Side-chain substitutions in a minibinder against a Thermoplasmata multidrug transporter

The target is a multidrug transporter from Thermoplasmata, and the sequence used here may be a single domain of it.

Target sequence: MKNRENMSAEDLRKESDWALFRERRQEWIGKYYTRLLTECAEDLYGPGTPSERFWNLEKHIREKKRILWRLDEFSRTTMHRVITDMLELNVITFADLEGFSDLFTECVKDALDMRKSIPD

The starting minibinder has 74 residues and meets the target mainly through two helices.

Starting sequence: MSEEEEEEEEEEEFEEISEENKKILKKLYPAIVKMLIASGMNPEDVKEKKKDLKHNLGEIFFDLQYEQRAEKRR

Here is the predicted structure of the unmutated complex.
């Protein structure tokens, strides 16, 4: 069983990154929910018949539910993917990653760039 | 060979492996998409699977880069 006295520098770096994610994730997820609620209000109070507005709202929530499930994952293993997703969605920027290790930040950037480089 | 020269050579080797990994993953994308289309999957489902595929390839690339870079720093 590892304790702090037996942790490698890599283990400490990973735990530091994880601690920052735990500290910041709720604020970041909140930004996405605020964006979603704003969009849903536009559906609800926007143009169209009451029936059209209801079904547009339902469709909007259904389509975003999948994204919300990915962003809400909370584990050391999925942290990098959640952060990469939030960067891709413009929920956060690389400035929001201040304090994360250089290794982690570099690999996240590489993964994001790789996603963007794939042609349709 | 000095320690600085050894570290510089290791970084160059790592970057070459990284670029090779990137090339391989980018070739897999169109091949898998071609298979999805050939299976007769409807266009809307293909569209969603392409999004998932891009995300999955990015996750694989992160894992390869992160583990390889971390291993060199141990």
């Amino acid at each position: 069983m590892k304790n702090r006295e037996n942790m490698s520098a890599e283990d400490l770096r990973k735990e530091s990154d994880w601690a920052l994610f735990r500290e910041r994730r709720q604020e970041w997820i909140g930004k996405y929910y605020t964006r979603l609620l704003t969009e849903c209000a536009e559906d609800l109070y926007g143009p169209g018949t009451p029936s059209e507005r209801f079904w547009n709202l339902e469709k909007h929530i259904r389509e975003k539910k999948r994204i919300l499930w990915r962003l809400d994952e909370f584990s050391r293993t999925t942290m990098h993917r959640v952060i990469t997703d939030m960067l891709e969605l413009n929920v956060i920027t690389f400035a929001d990653l201040e304090g994360f290790s250089d290794l982690f930040t570099e690999c996240v950037k590489d993964a994001l760039d790789m996603r963007k480089s794939i042609p349709d | 060979m000095s320690e600085e020269e050894e570290e510089e050579e290791e970084e160059e080797e790592f970057e070459e492996i990284s670029e090779e990994n990137k090339k391989i993953l980018k070739k897999l994308y169109p091949a898998i998409v071609k298979m999805l289309i050939a299976s007769g999957m409807n266009p809307e489902d293909v569209k969603e699977k392409k999004k998932d595929l891009k995300h999955n390839l990015g996750e694989i690339f992160f894992d390869l880069q992160y583990e390889q870079r971390a291993e060199k720093r141990r």

The site on the target is mostly helical. It offers nonpolar surface at L103, F104, C107, V108, A111 and M114, continuing to I118 in a loop. It also includes H80, the basic residues R66, R70, R81 and R115, and acidic ones such as E88, E106 and D110.

All structures and effects described here are computed, and none has been confirmed by experiment. Each mutant carries substitutions in the binder and is made from, and compared with, the running best, which at first is the starting design.

Mutant 1. K54L, E59Y and F62L alter helix 2 together. Binder K54 contacts target I118 and D120, E59 forms salt bridges with target R70 and R81, and F62 rests against target H80, F104, C107 and V108. The predicted effect is strongly negative. The mutant cannot be placed reliably on the target, so its contacts are unknown. Losing charge pairs and an aromatic ring could both matter, but no single substitution can be blamed.

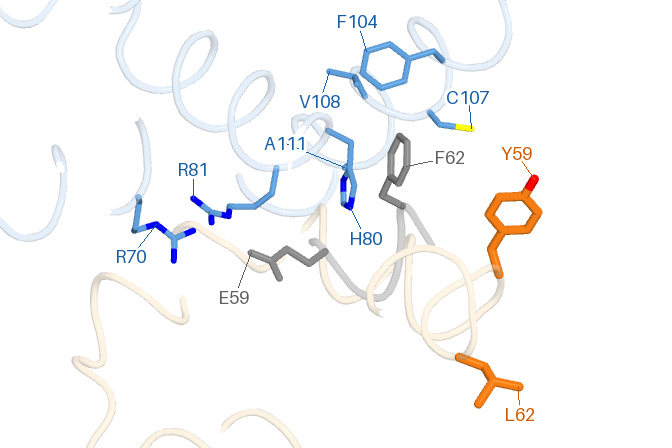
F62L and E59Y overlaid on the earlier design's pose near target R70, H80, R81 and F104, with old side chains gray, new ones orange and target residues blue. These views use one predicted model apiece and draw its polar contacts as dashes; the description keeps to bonds found in a majority of the models.

Mutant 2. Y29W enlarges an aromatic residue in helix 1 that lies against target I118. The predicted effect is negative. No dependable binding arrangement emerges, so the idea that the larger ring fits poorly beside the target's loop remains a guess.

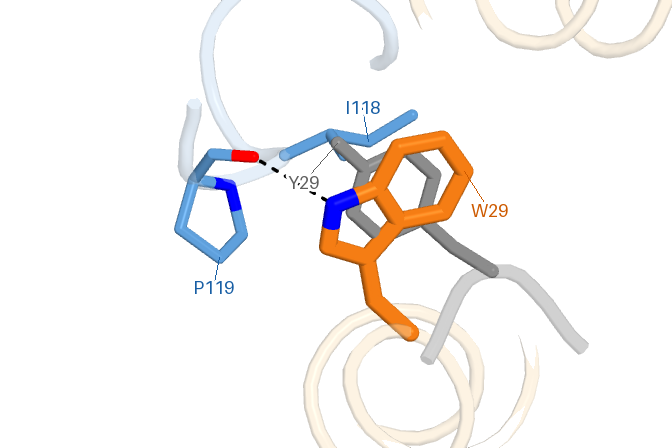
Y29W beside target I118 and P119.

Mutant 3. H55L replaces a helix 2 histidine that hydrogen-bonds to target R70 and E88 and leans on R70 and R115. The predicted effect is neutral, and the substitution is not kept. Leucine gives up the hydrogen bonds but still touches both arginines, which suggests that those bonds add little or that nonpolar contact makes up for them.

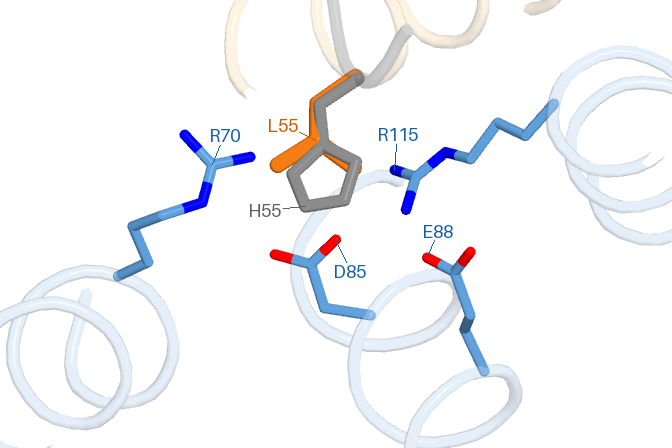
H55L among target R70, D85, E88 and R115.

Mutant 4. K54L is combined with A70G and R74K. Binder K54 hydrogen-bonds to the backbone of target I118 and pairs with D120, while binder A70 touches target E10 and the loop residue R74 forms a salt bridge with it. Together they have a strongly negative predicted effect, and the binder's placement becomes uncertain. K54L is a suspect because mutant 1 shares it, but glycine could also loosen the end of helix 2.

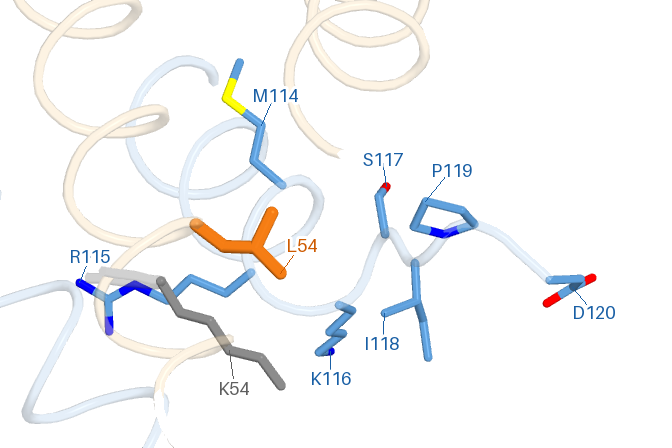
K54L beside the target stretch from M114 to D120.

Mutant 5. F62I changes only the helix 2 phenylalanine that sits among target H80, F104, C107 and V108. The predicted effect is large and negative, with no trustworthy model of the complex. Isoleucine is also hydrophobic, so this position probably depends on the reach and flat shape of the ring.

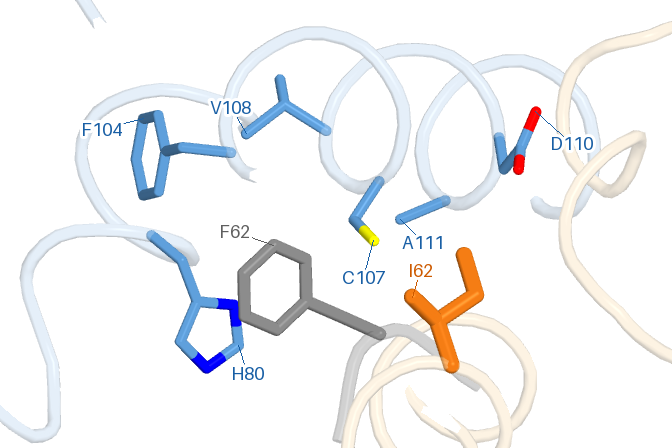
F62I overlaid on the earlier design's pose, with target H80, F104, C107 and V108.

Mutant 6. Q65M replaces a helix 2 glutamine that only grazes target C107 and D110. The predicted effect is strongly positive, and M65 enters the running best. Methionine settles against target D110. Nearby, binder R69 gains contact with target E106, while binder Y66 loses its contact with target F104. A flexible nonpolar chain plausibly fills this space without the cost of stripping water from an amide.

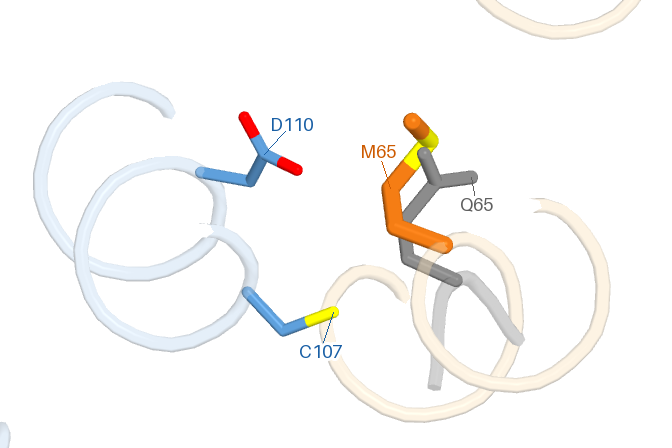
Q65M next to target C107 and D110.

Mutant 7. Y66V shortens a helix 2 residue that spans target K14, L103 and C107. Here the predicted effect is negative. Valine reaches only C107, and new contacts made by binder K54 and R69 apparently fail to replace the surface that tyrosine covers.

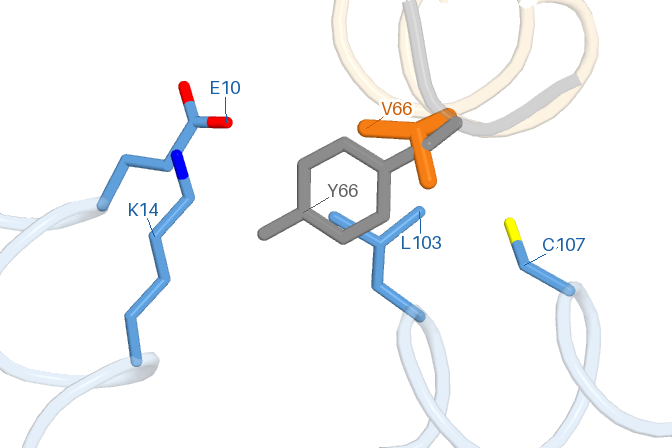
Y66V with target E10, K14, L103 and C107.

Mutant 8. H55W puts a larger ring where histidine lies along target R70 and R115 and hydrogen-bonds to E88. A strongly negative predicted effect follows. Tryptophan retains all of these interactions and adds target D85, so the contacts alone do not explain the result. Since leucine is tolerated, the trouble may be excess bulk among charged groups that need room and water.

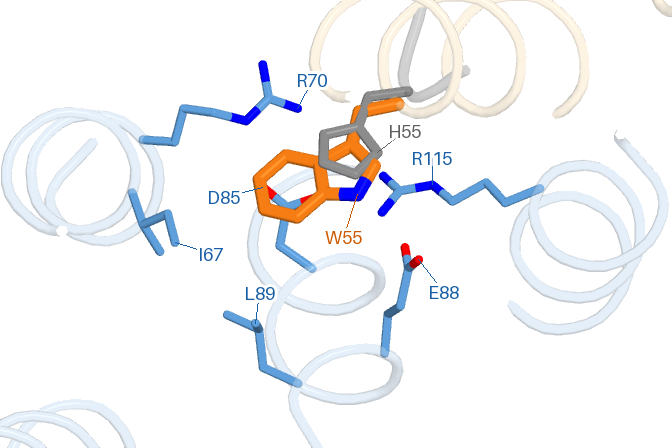
H55W among target R70, D85, E88 and R115.

Mutant 9. E59D shortens a helix 2 acid that touches target H80 and forms a salt bridge with R81. The predicted effect is positive, and D59 is carried forward. Aspartate keeps those contacts and adds a salt bridge to target R115. With one methylene fewer, it seems to hold the same charge where both arginines can share it.

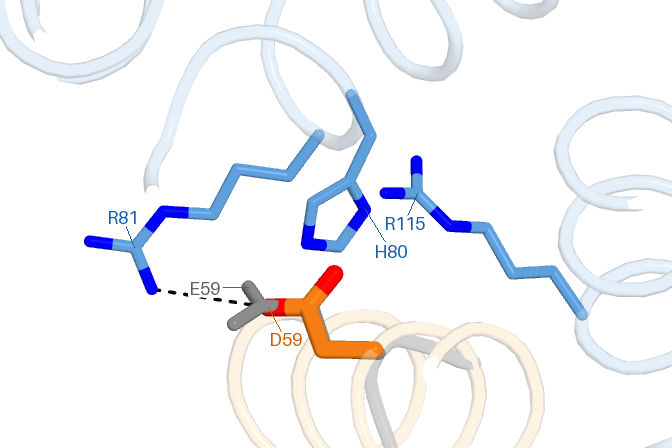
E59D with target H80, R81 and R115.

Mutant 10. L25K introduces a charge in helix 1, where leucine rests on target M114. The predicted effect is negative by a wide margin. Lysine still touches M114, but the salt bridges from binder K54 to target D120 and from binder D59 to target R115 disappear. A charged group probably suits this nonpolar spot poorly and may shift the binder as a whole.

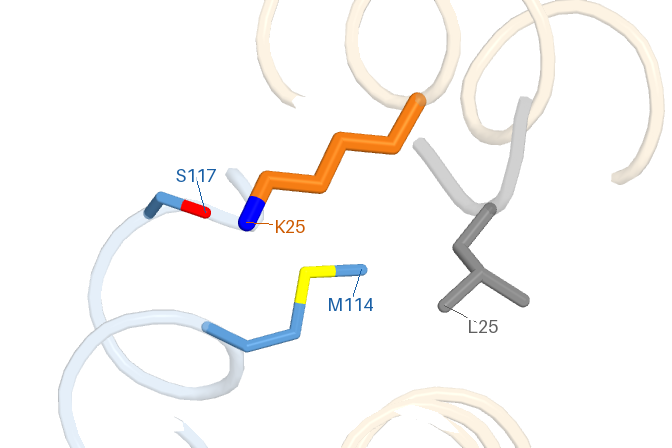
L25K beside target M114 and S117.

Mutant 11. G58E adds a side chain in helix 2, where glycine makes only faint contact with target A111, M114 and R115. Its predicted effect is strongly negative. Glutamate meets M114 and forms a salt bridge with R115, but other contacts rearrange, and binder H55 loses its hydrogen bond to target E88. The likely lesson is that glycine permits a close approach worth more than the new charge pair.

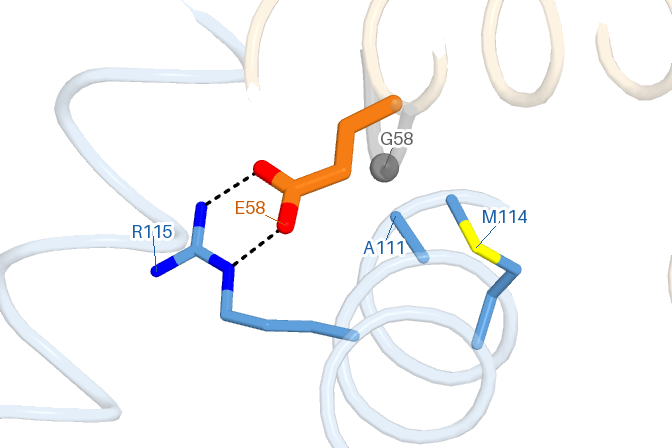
G58E facing target A111, M114 and R115.

Mutant 12. K22R, D52N and D59E come together. Binder K22 in helix 1 brushes target M114, D52 pairs with target R66, and D59 pairs with target R81 and R115. The combined predicted effect is negative. Binder R22 makes fuller contact with M114, but N52 has no lasting partner and E59 lacks the bridge to R115. Weaker charge pairing is a reasonable explanation and agrees with mutant 9, although the individual shares are unknown.

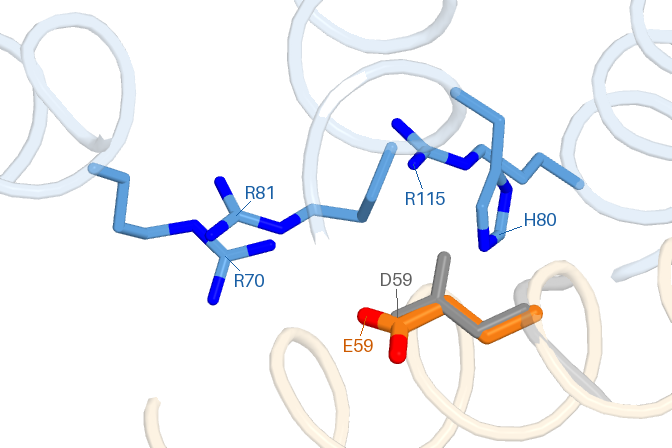
D59E with target R70, H80, R81 and R115.

Mutant 13. F62Q places a polar amide where the ring contacts target H80, F104, C107 and V108. The predicted effect is strongly negative. Glutamine hydrogen-bonds to target T84 and the backbone of H80 and touches C107 and A111, but it leaves F104 and V108. The new bonds appear to be a poor trade for aromatic packing, consistent with mutant 5.

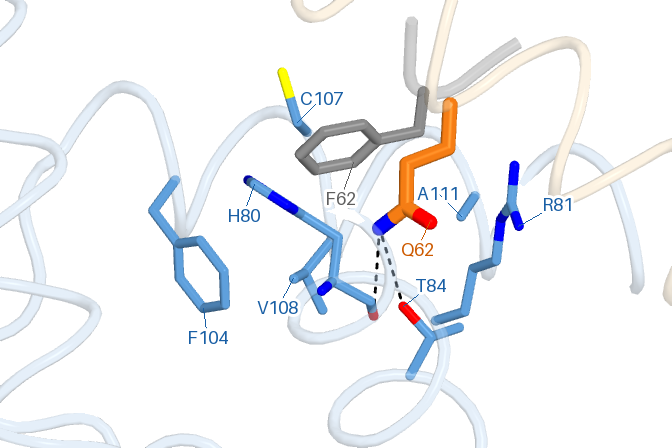
F62Q among target H80, T84, F104, C107, V108 and A111.

Mutant 14. F61M exchanges the neighboring ring in helix 2, which lies on target D110 and M114, for a flexible chain. The predicted effect is positive, so M61 joins the running best. Methionine keeps both contacts and also reaches target A111, while binder K22 gains contact with target M114 and S117. It may follow the target's helical surface more closely than a rigid ring can.

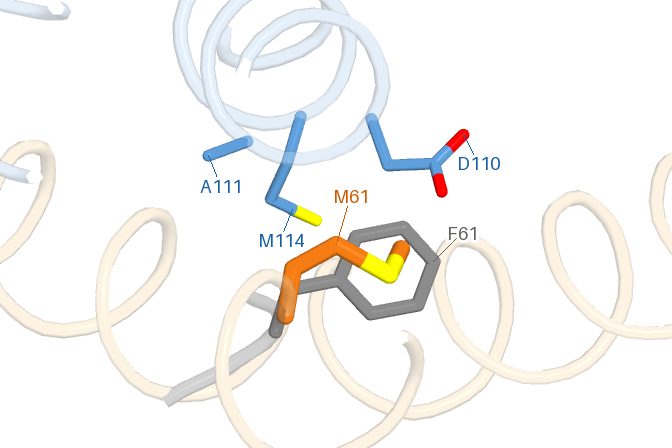
F61M against target D110, A111 and M114.

Mutant 15. K26L, K54R and R73E involve both helices. Binder K26 touches target S117, K54 touches target I118, and R73 lies on target L103 while pairing with E106. The set has a positive predicted effect, and all three are kept. L26 covers target M114, S117 and I118. R54 stays against I118, pairs with target E88 and hydrogen-bonds to the backbone of R115, and E73 pairs with target R13. These gains seem to outweigh the loss of binder R69's salt bridges to target E106 and D110, but the credit cannot be divided.

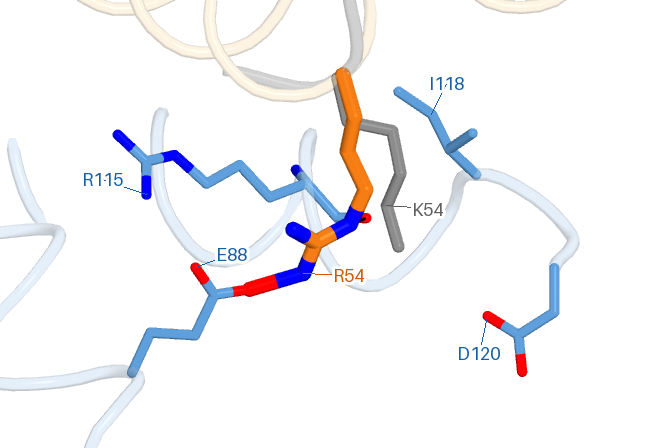
K54R with target E88, R115, I118 and D120.

Mutant 16. L26S, K50R and E73W are made at once. Binder L26 covers target M114, S117 and I118, K50 in helix 2 scarcely reaches target D120, and E73 pairs with target R13. Their predicted effect is negative. Serine retains only glancing contact, R50 remains marginal, and tryptophan trades the salt bridge for contact with target D102 and L103. Lost nonpolar cover at position 26, the lost charge pair at 73, or both could be responsible.

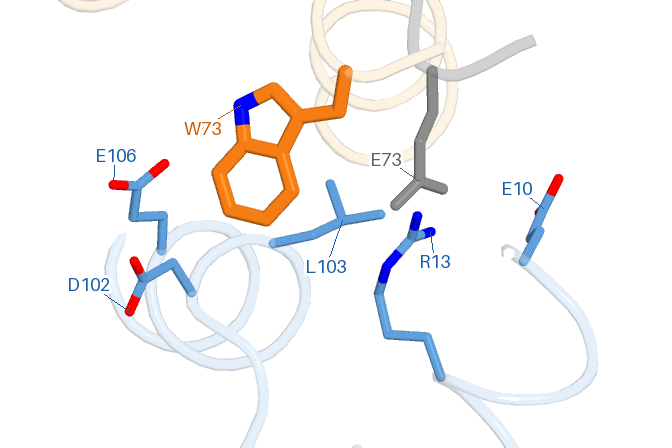
E73W near target R13, D102, L103 and E106.

Mutant 17. L25M, H55S and A70L alter three separate spots. Binder L25 rests on target M114, H55 lies along target R70 and R115, and A70 skims target E10, R13 and L103. The predicted effect is about neutral, leaving the running best unchanged. Methionine keeps the M114 contact, serine hydrogen-bonds to R70, and leucine meets E10 and L103. Some polar contacts disappear elsewhere, including the bridge from binder D59 to target R115, so gains and losses may cancel.

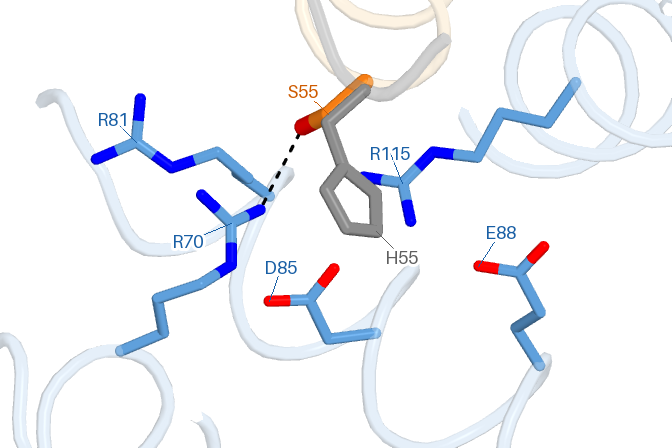
H55S among target R70, D85, E88 and R115.

Mutant 18. M61N puts a shorter, polar residue where methionine contacts target D110, A111 and M114. The predicted effect is large and negative. Asparagine keeps only M114, and binder S18 loses its hydrogen bond to target D110. Both phenylalanine and methionine serve better here, which suggests a need for a sizeable nonpolar side chain.

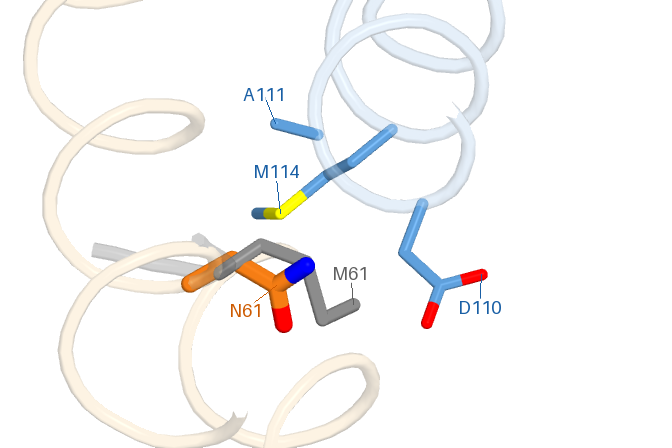
M61N facing target D110, A111 and M114.

The best design overall is mutant 15, which differs from the start by K26L, K54R, E59D, F61M, Q65M and R73E. Their joint predicted effect is strongly positive, and the interface is modelled with confidence.

Final sequence: MSEEEEEEEEEEEFEEISEENKKILLKLYPAIVKMLIASGMNPEDVKEKKKDLRHNLGDIMFDLMYEQRAEKER

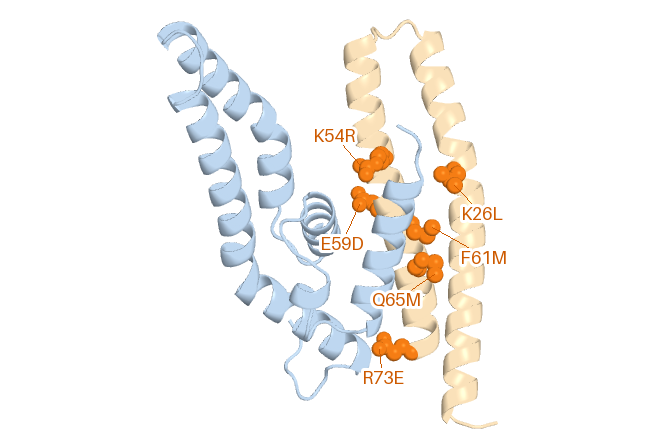
The whole final complex, with the target pale blue, the binder pale orange and the side chains that differ from the start as orange spheres.

The predictions favor a binder whose helix 2 lays nonpolar side chains along the target from L103 to M114. Binder F62 appears central, as neither isoleucine nor glutamine can replace it, and tyrosine is preferred to valine at 66. Methionine is the best residue tried at both 61 and 65. In helix 1, the predictions favor a nonpolar residue at 25, tyrosine over tryptophan at 29, and probably leucine at 26, which together cover target M114 and I118.

Around this core, the predictions favor well-placed charges, most clearly aspartate at binder position 59, paired with target R81 and R115. Binder D52, R54 and E73 pair with target R66, E88 and R13 respectively, though their support comes only from combined substitutions. Binder position 55 is more forgiving, accepting histidine, leucine and, in combination, serine. The choices predicted to cost most are tryptophan at 55, glutamate in place of glycine at 58, lysine at 25, a short polar residue at 61 and loss of the ring at 62. Several of these add contacts or hydrogen bonds, so a new interaction should always be weighed against the fit it may disturb.